# Interface substitutions in a minibinder against a GIY-YIG domain-containing protein

The target was a bacterial GIY-YIG domain-containing protein.

Target sequence: MAEQSWVVYLLKCGDNTLYCGVTNDLDRRLRQHNGEIKGGAKYTQARRPCELVYQEGCEDKSSAMKREYNLKQLSRIQKERLFERGA

Starting binder sequence: QLSPEEIVERMVKKAELAKRFVEALIKGVPPEFDKYDGDDLDEMYDIIFDELKKRGVSKEEVLKVFDKLIKENPEHKNFLLSDKKTFEMFMQ

Here is the predicted structure of the unmutated complex.
Amino acid sequence: MAEQSWVVYLLKCGDNTLYCGVTNDLDRRLRQHNGEIKGGAKYTQARRPCELVYQEGCEDKSSAMKREYNLKQLSRIQKERLFERGA
Amino acid sequence: QLSPEEIVERMVKKAELAKRFVEALIKGVPPEFDKYDGDDLDEMYDIIFDELKKRGVSKEEVLKVFDKLIKENPEHKNFLLSDKKTFEMFMQ
Repeated sequence: MAEQSWVVYLLKCGDNTLYCGVTNDLDRRLRQHNGEIKGGAKYTQARRPCELVYQEGCEDKSSAMKREYNLKQLSRIQKERLFERGA
Repeated sequence: QLSPEEIVERMVKKAELAKRFVEALIKGVPPEFDKYDGDDLDEMYDIIFDELKKRGVSKEEVLKVFDKLIKENPEHKNFLLSDKKTFEMFMQ
């Protein structure tokens, strides 16, 4: 099996709230969040559909987790500027 | 990268925030939703459910609190409805 690169990502959920996560298999993780396969988070399961609005590649898991922490410190407006530019 | 001390500090903060969420529900006031992103709240739900159980607050009582909060706080309706659904789906 191939090792996927680590990413940090933002989802925009059905209630217009944001969810931030890290993964090394974004395709599978999105399917989990949206109920196509088992393993979704309680938060996203209650707020489907959840749309990928931002992703950023990271060198490894540790870098992704650090980036996740930094993204979680941003205001809603600052996060919106990220995915407006990344769209 | 996070040190072990930073990881513990984050866990303690989440436990404190979870208890404040529970206090807000018991008082019948809106939790501070704008202080959390969805990932933080997702990690807090099990703590919140356990604390409500320890205090003898039933699922039915919590759902009634959400119904009251939705009626009284229409500007937060979408978040409150979503959170009510989380409690409906996952609180035992």

All structures and binding changes described here were computed, not measured.

## Helix 2 and its neighbours

The first variant, D37E with T86M, was predicted to bind about as tightly as the starting design, which remained the baseline. Loop residue 37 traded packing against target K72 for a salt bridge to target K79. In helix 4, M86 lost threonine's hydrogen bond to target R47 but added contact with target Y43 and A46. These exchanges may have balanced out.

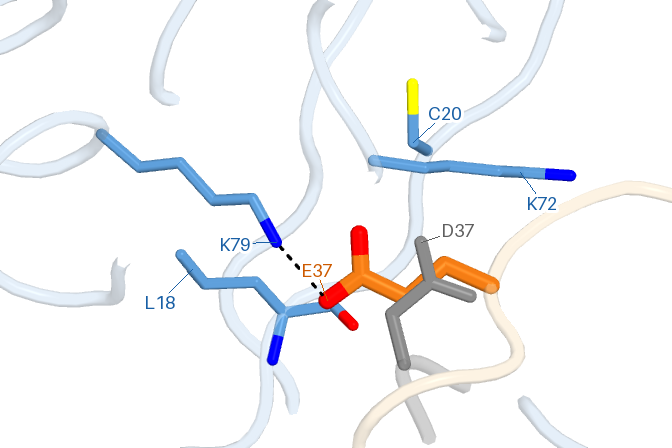
D37E near target L18, C20, K72 and K79, with the old side chain gray, the new one orange and target residues blue. The close-ups each come from a single predicted structure, whose polar contacts are dashed; the discussion ignores those that don't recur across predictions.

Y45D and F49M, both in helix 2, gave a variant predicted to bind far more weakly. Both original rings had rested against target K42, and Y45 had also contacted target Y43 and hydrogen-bonded to target R47. The variant could not be placed reliably, possibly because it lacked this aromatic surface.

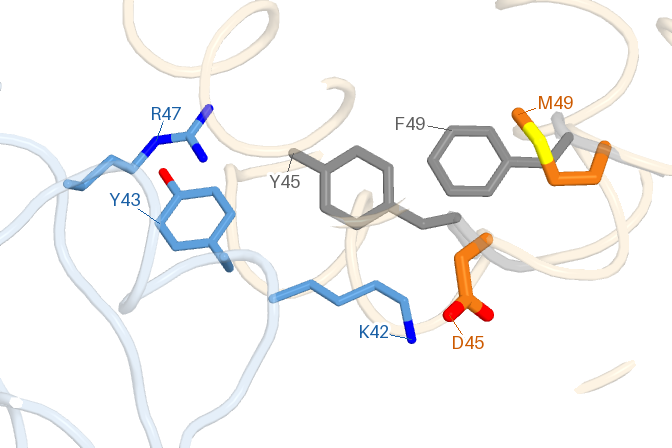
Y45D and F49M laid onto the earlier pose, beside target K42, Y43 and R47.

With L41M and F90I, the binder was predicted to bind more weakly. M41 in helix 2 preserved leucine's contact with target Y43, whereas I90 in helix 4 kept target K42 but lost target Q45. The smaller, branched side chain may have covered this patch less well, although either substitution could have been responsible.

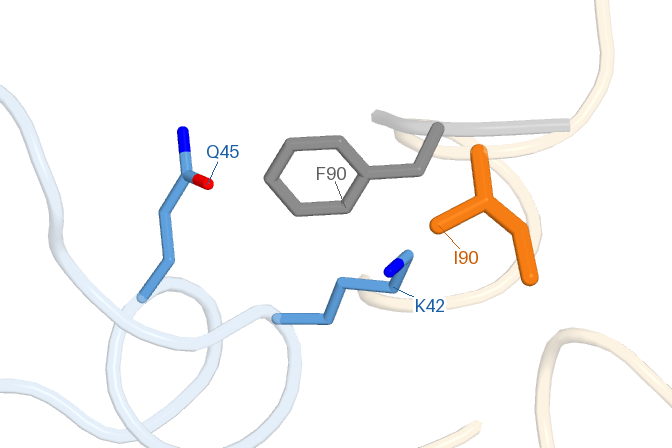
F90I beside target K42 and Q45.

Pairing D46N in helix 2 with S82T in helix 4 made predicted binding much weaker. D46 had formed a salt bridge with target K42, while S82 had hydrogen-bonded to target D15 and lain against target R47. No dependable pose emerged, so lost charge and crowding by the added methyl group were only possible explanations.

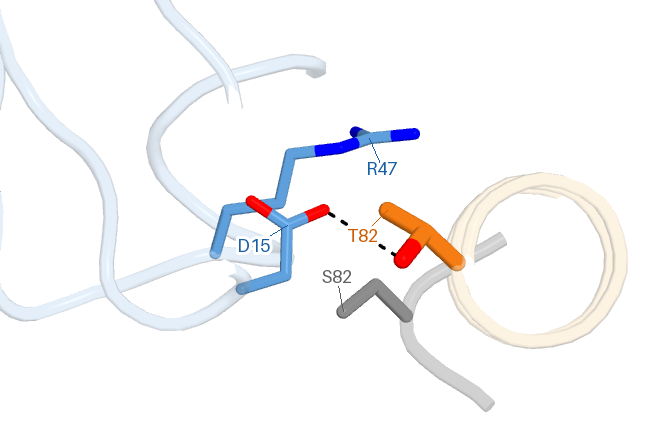
S82T with target D15 and R47.

The variant carrying Q1G and D39N was predicted to bind more tightly and became the baseline. The binder's first residue only grazed the target in either form. In helix 2, D39 had formed a salt bridge with target K72 but sat near the negative target E68. Neutral N39 hydrogen-bonded to target Y19, and binder D37 gained a hydrogen bond to the backbone of target C20. Relief of repulsion plausibly helped outweigh the lost salt bridge.

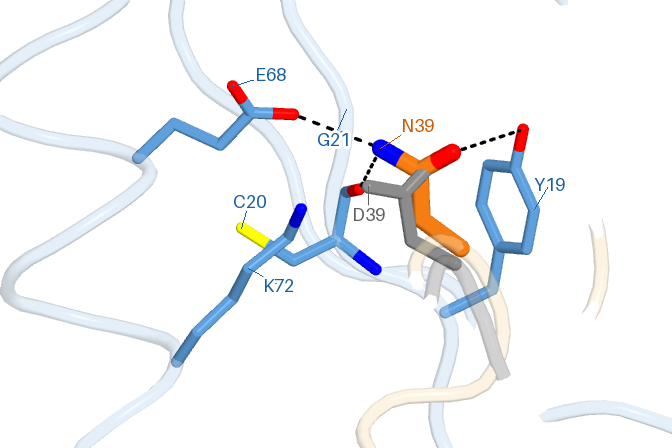
D39N among target Y19, C20, E68 and K72.

On this new baseline, D37E with K85A was predicted to bind far more weakly. Binder D37 had fitted against target Y19, C20 and K72 and paired with target K79, while K85 in helix 4 had touched target A46. The variant's placement was uncertain. Since D37E had been tolerated earlier, either K85A was costly or the loop's new contacts left less room for glutamate.

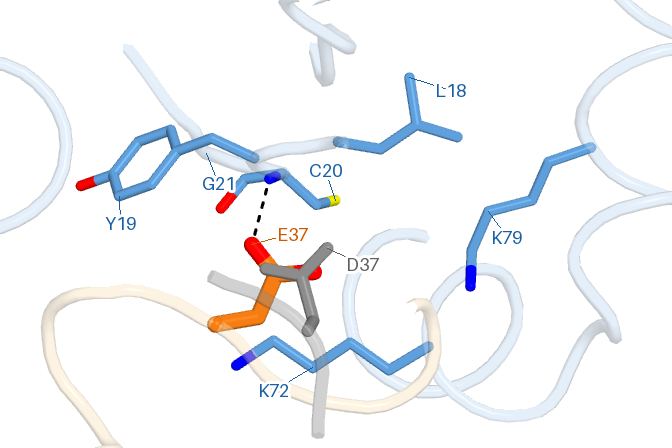
D37E among target Y19, C20, K72 and K79.

Y45I together with T86F weakened predicted binding. I45 only brushed target K42, giving up tyrosine's packing against target Y43. F86 lay against target K42, Y43 and A46, but neither new side chain could keep its predecessor's hydrogen bond to target R47. Binder D46 also lost its salt bridge to target K42, and the added nonpolar contact apparently did not compensate.

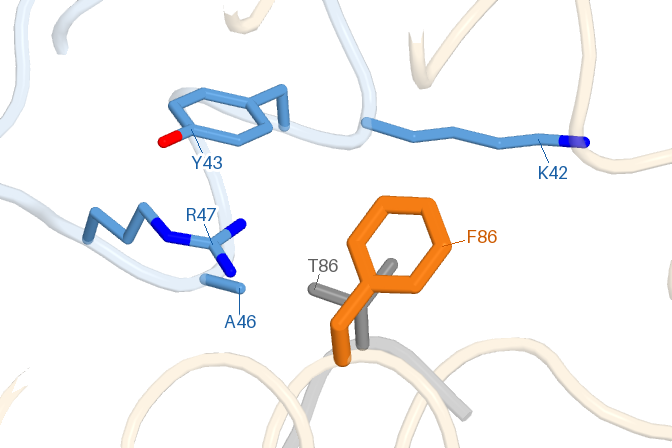
T86F with target K42, Y43, A46 and R47.

A24N combined with the reversion N39D was also predicted to bind more weakly. Position 24 in helix 1 made no lasting target contact. D39 recovered its salt bridge to target K72 but again placed negative charge near target E68, and binder D37 lost its hydrogen bond to target C20. This supported a preference for a neutral residue at 39.

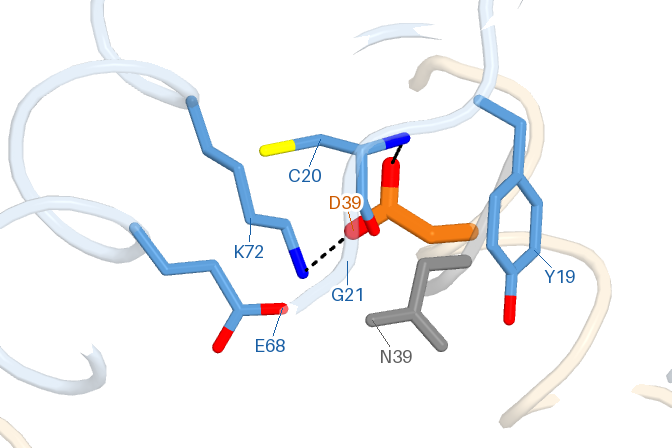
N39D among target Y19, C20, E68 and K72.

## The patch around target K42 and Q45

D42N and F90H produced a variant predicted to bind more tightly, and both were carried forward. In helix 2, N42 kept aspartate's hydrogen bonds to the backbone of target K42 and Y43 and added contact with target Y19. H90 still lay against target K42 and now hydrogen-bonded to target Q45, which phenylalanine's ring could only touch. Either change could have supplied the gain.

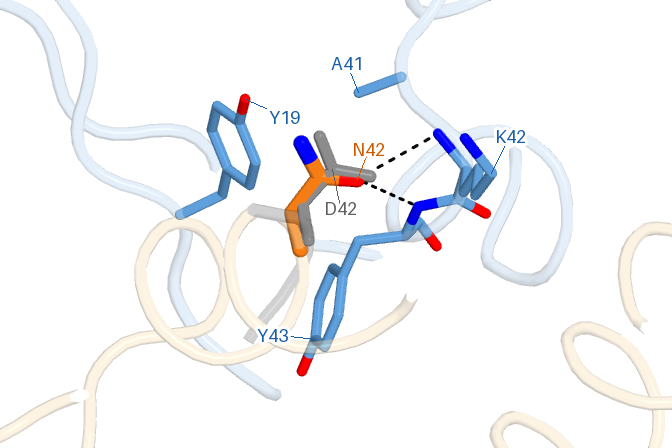
D42N beside target Y19, A41, K42 and Y43.

Predicted binding was essentially unchanged by K13Y with H90E, so the baseline stayed. In helix 1, K13 had only skimmed target Q73, and Y13 found no steady partner. E90 kept contact with target K42 but lost the hydrogen bond to target Q45. That bond may have mattered little, or been offset by a new salt bridge between binder E6 and target K66.

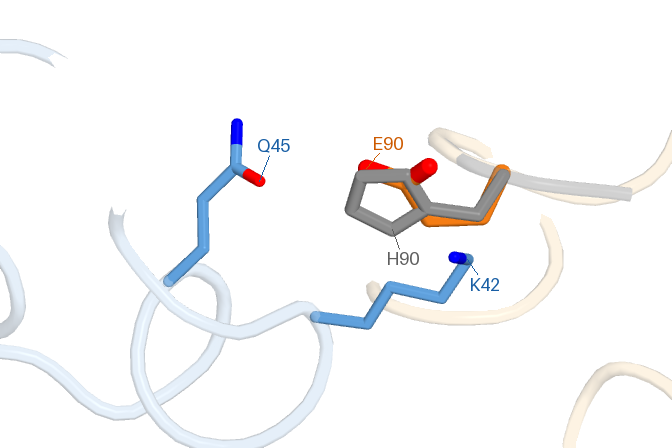
H90E beside target K42 and Q45.

## The target strand from T17 to C20

The N39L and H90F variant was predicted to bind much more weakly. N39 had by now been hydrogen-bonding to target Y19, E68 and the C20 backbone, which leucine's side chain could not do. The binder shifted, and neither new residue held a stable target contact. Because earlier baselines had accommodated F90, leucine in this polar site was the likelier cause.

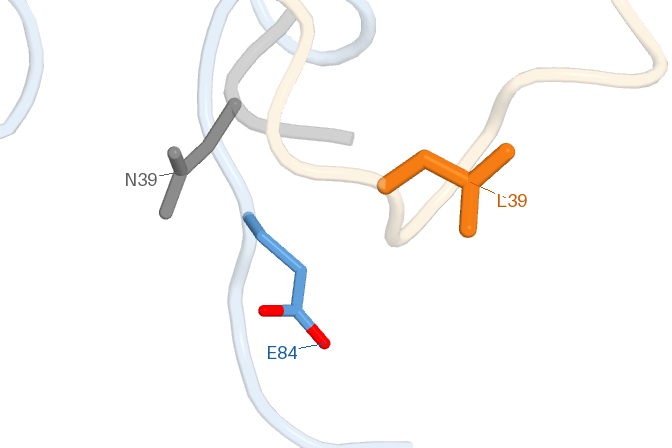
N39L with the old binder laid onto the new pose and target E84 drawn.

R10Q with G38A led to weaker predicted binding. In helix 1, Q10 retained little of arginine's packing against target Y69. At the start of helix 2, A38 touched target Y19 and Y43 but lost glycine's backbone-to-backbone hydrogen bond with target L18, and binder D37 lost its contacts with target Y19 and C20. Even a methyl group may have pushed this segment off the strand.

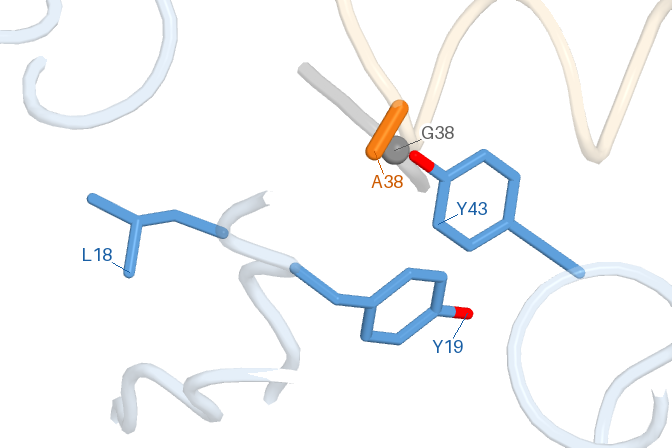
G38A near target L18, Y19 and Y43.

With L17I and N39S, the binder was predicted to bind more tightly, making this variant the baseline. S39 kept the contact with target Y19 and the hydrogen bond to the target C20 backbone, and hydrogen-bonded to target K72 in place of target Y19 and E68. A compact hydroxyl side chain may have fitted better than the amide. Position 17 in helix 1 had no persistent target contact, though an indirect contribution remained possible.

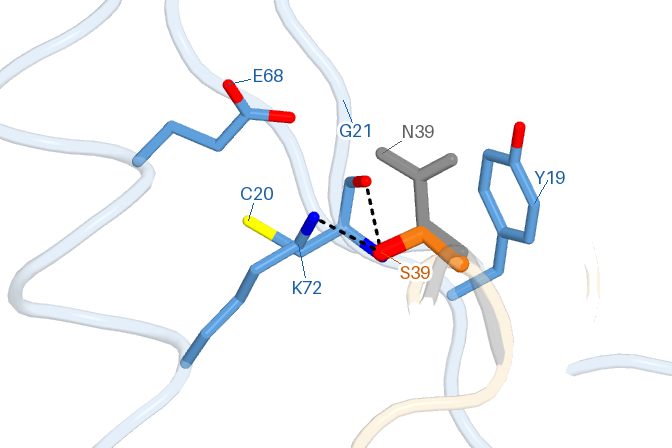
N39S among target Y19, C20, E68 and K72.

## Helix 4, the loops and the start of helix 2

N78K and D83Y, both in helix 4, yielded a variant predicted to bind far more weakly. N78 had rested against target D15, which K78 scarcely reached despite its opposite charge. Y83 replaced a salt bridge to target R47 with only glancing contact at target Y43 and R47. Losing that charge pair was a plausible main cost.

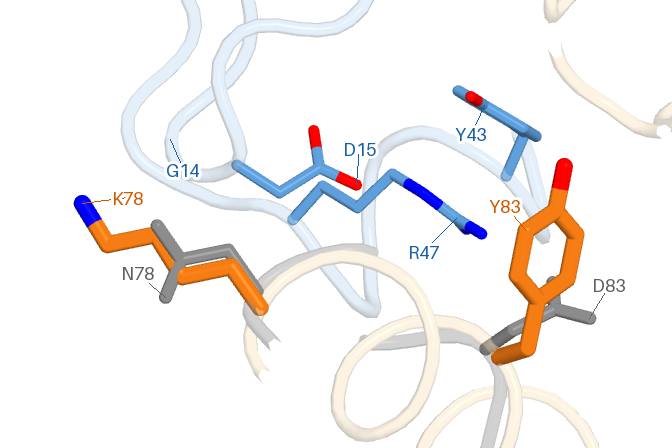
N78K and D83Y with target G14, D15, Y43 and R47.

The loop substitutions D34E and M91W left predicted binding about the same and were not kept. Neither position engaged the target consistently before or after, so even the large tryptophan added no steady contact.

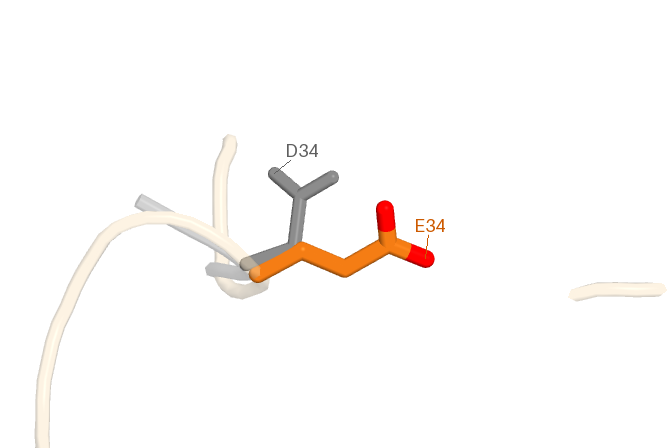
D34E, with no target residue close enough to be drawn.

G38I with S82Y was predicted to bind far more weakly. G38 had made the backbone hydrogen bond to target L18, and S82 had nestled against target D15 and R47. No trustworthy pose was obtained, but bulky side chains could have obstructed either close approach, consistent with the earlier variants containing G38A and S82T.

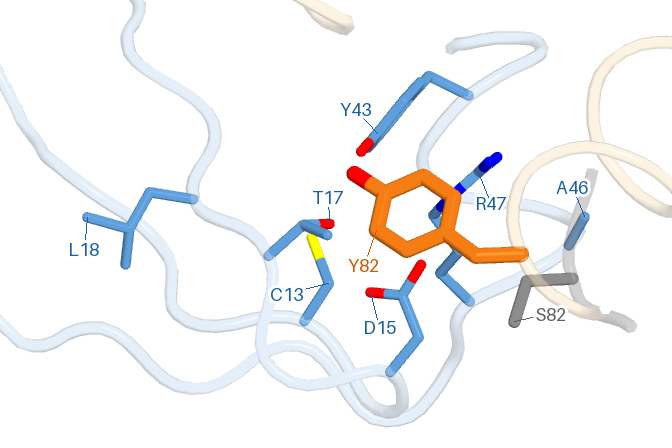
S82Y laid onto the earlier pose, near target D15, T17, Y43 and R47.

## The whole interface

The best design was the baseline established by L17I and N39S. It differed from the start by Q1G, L17I, D39S, D42N and F90H, and was predicted to bind far more tightly than the starting design, with a confidently modelled interface.

Final binder sequence: GLSPEEIVERMVKKAEIAKRFVEALIKGVPPEFDKYDGSDLNEMYDIIFDELKKRGVSKEEVLKVFDKLIKENPEHKNFLLSDKKTFEMHMQ

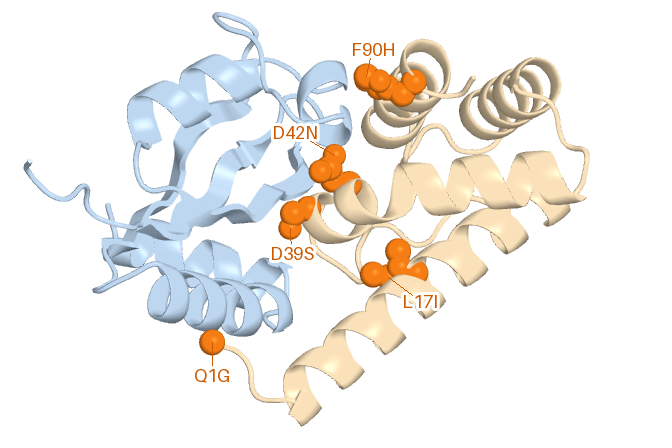
The final complex, with the target pale blue, the binder pale orange and side chains that differ from the start as orange spheres.

Substitutions always came in pairs, so preferences at single positions were inferences. Along target L18 to C20, the predictions favored a close backbone approach, with aspartate at binder position 37, glycine at 38 and a small, neutral hydrogen-bonding residue at 39. Between target E68 and K72, serine or asparagine appeared preferable to an acid or leucine.

Around target K42, Y43 and R47, they favored binder N42 for bonding to the target backbone and Y45 for combining aromatic packing with a hydrogen bond. The acids at binder positions 46 and 83 matched target K42 and R47, respectively. Position 82 appeared best kept small, while 90 accepted histidine or glutamate. Helix 1 added contacts with target K66 and Y69.

Overall, the predictions favored keeping these polar partners and avoiding bulk at binder positions 38 and 82, negative charge or a nonpolar side chain at 39, removal of the tyrosine at 45, and loss of the acids at 46 and 83.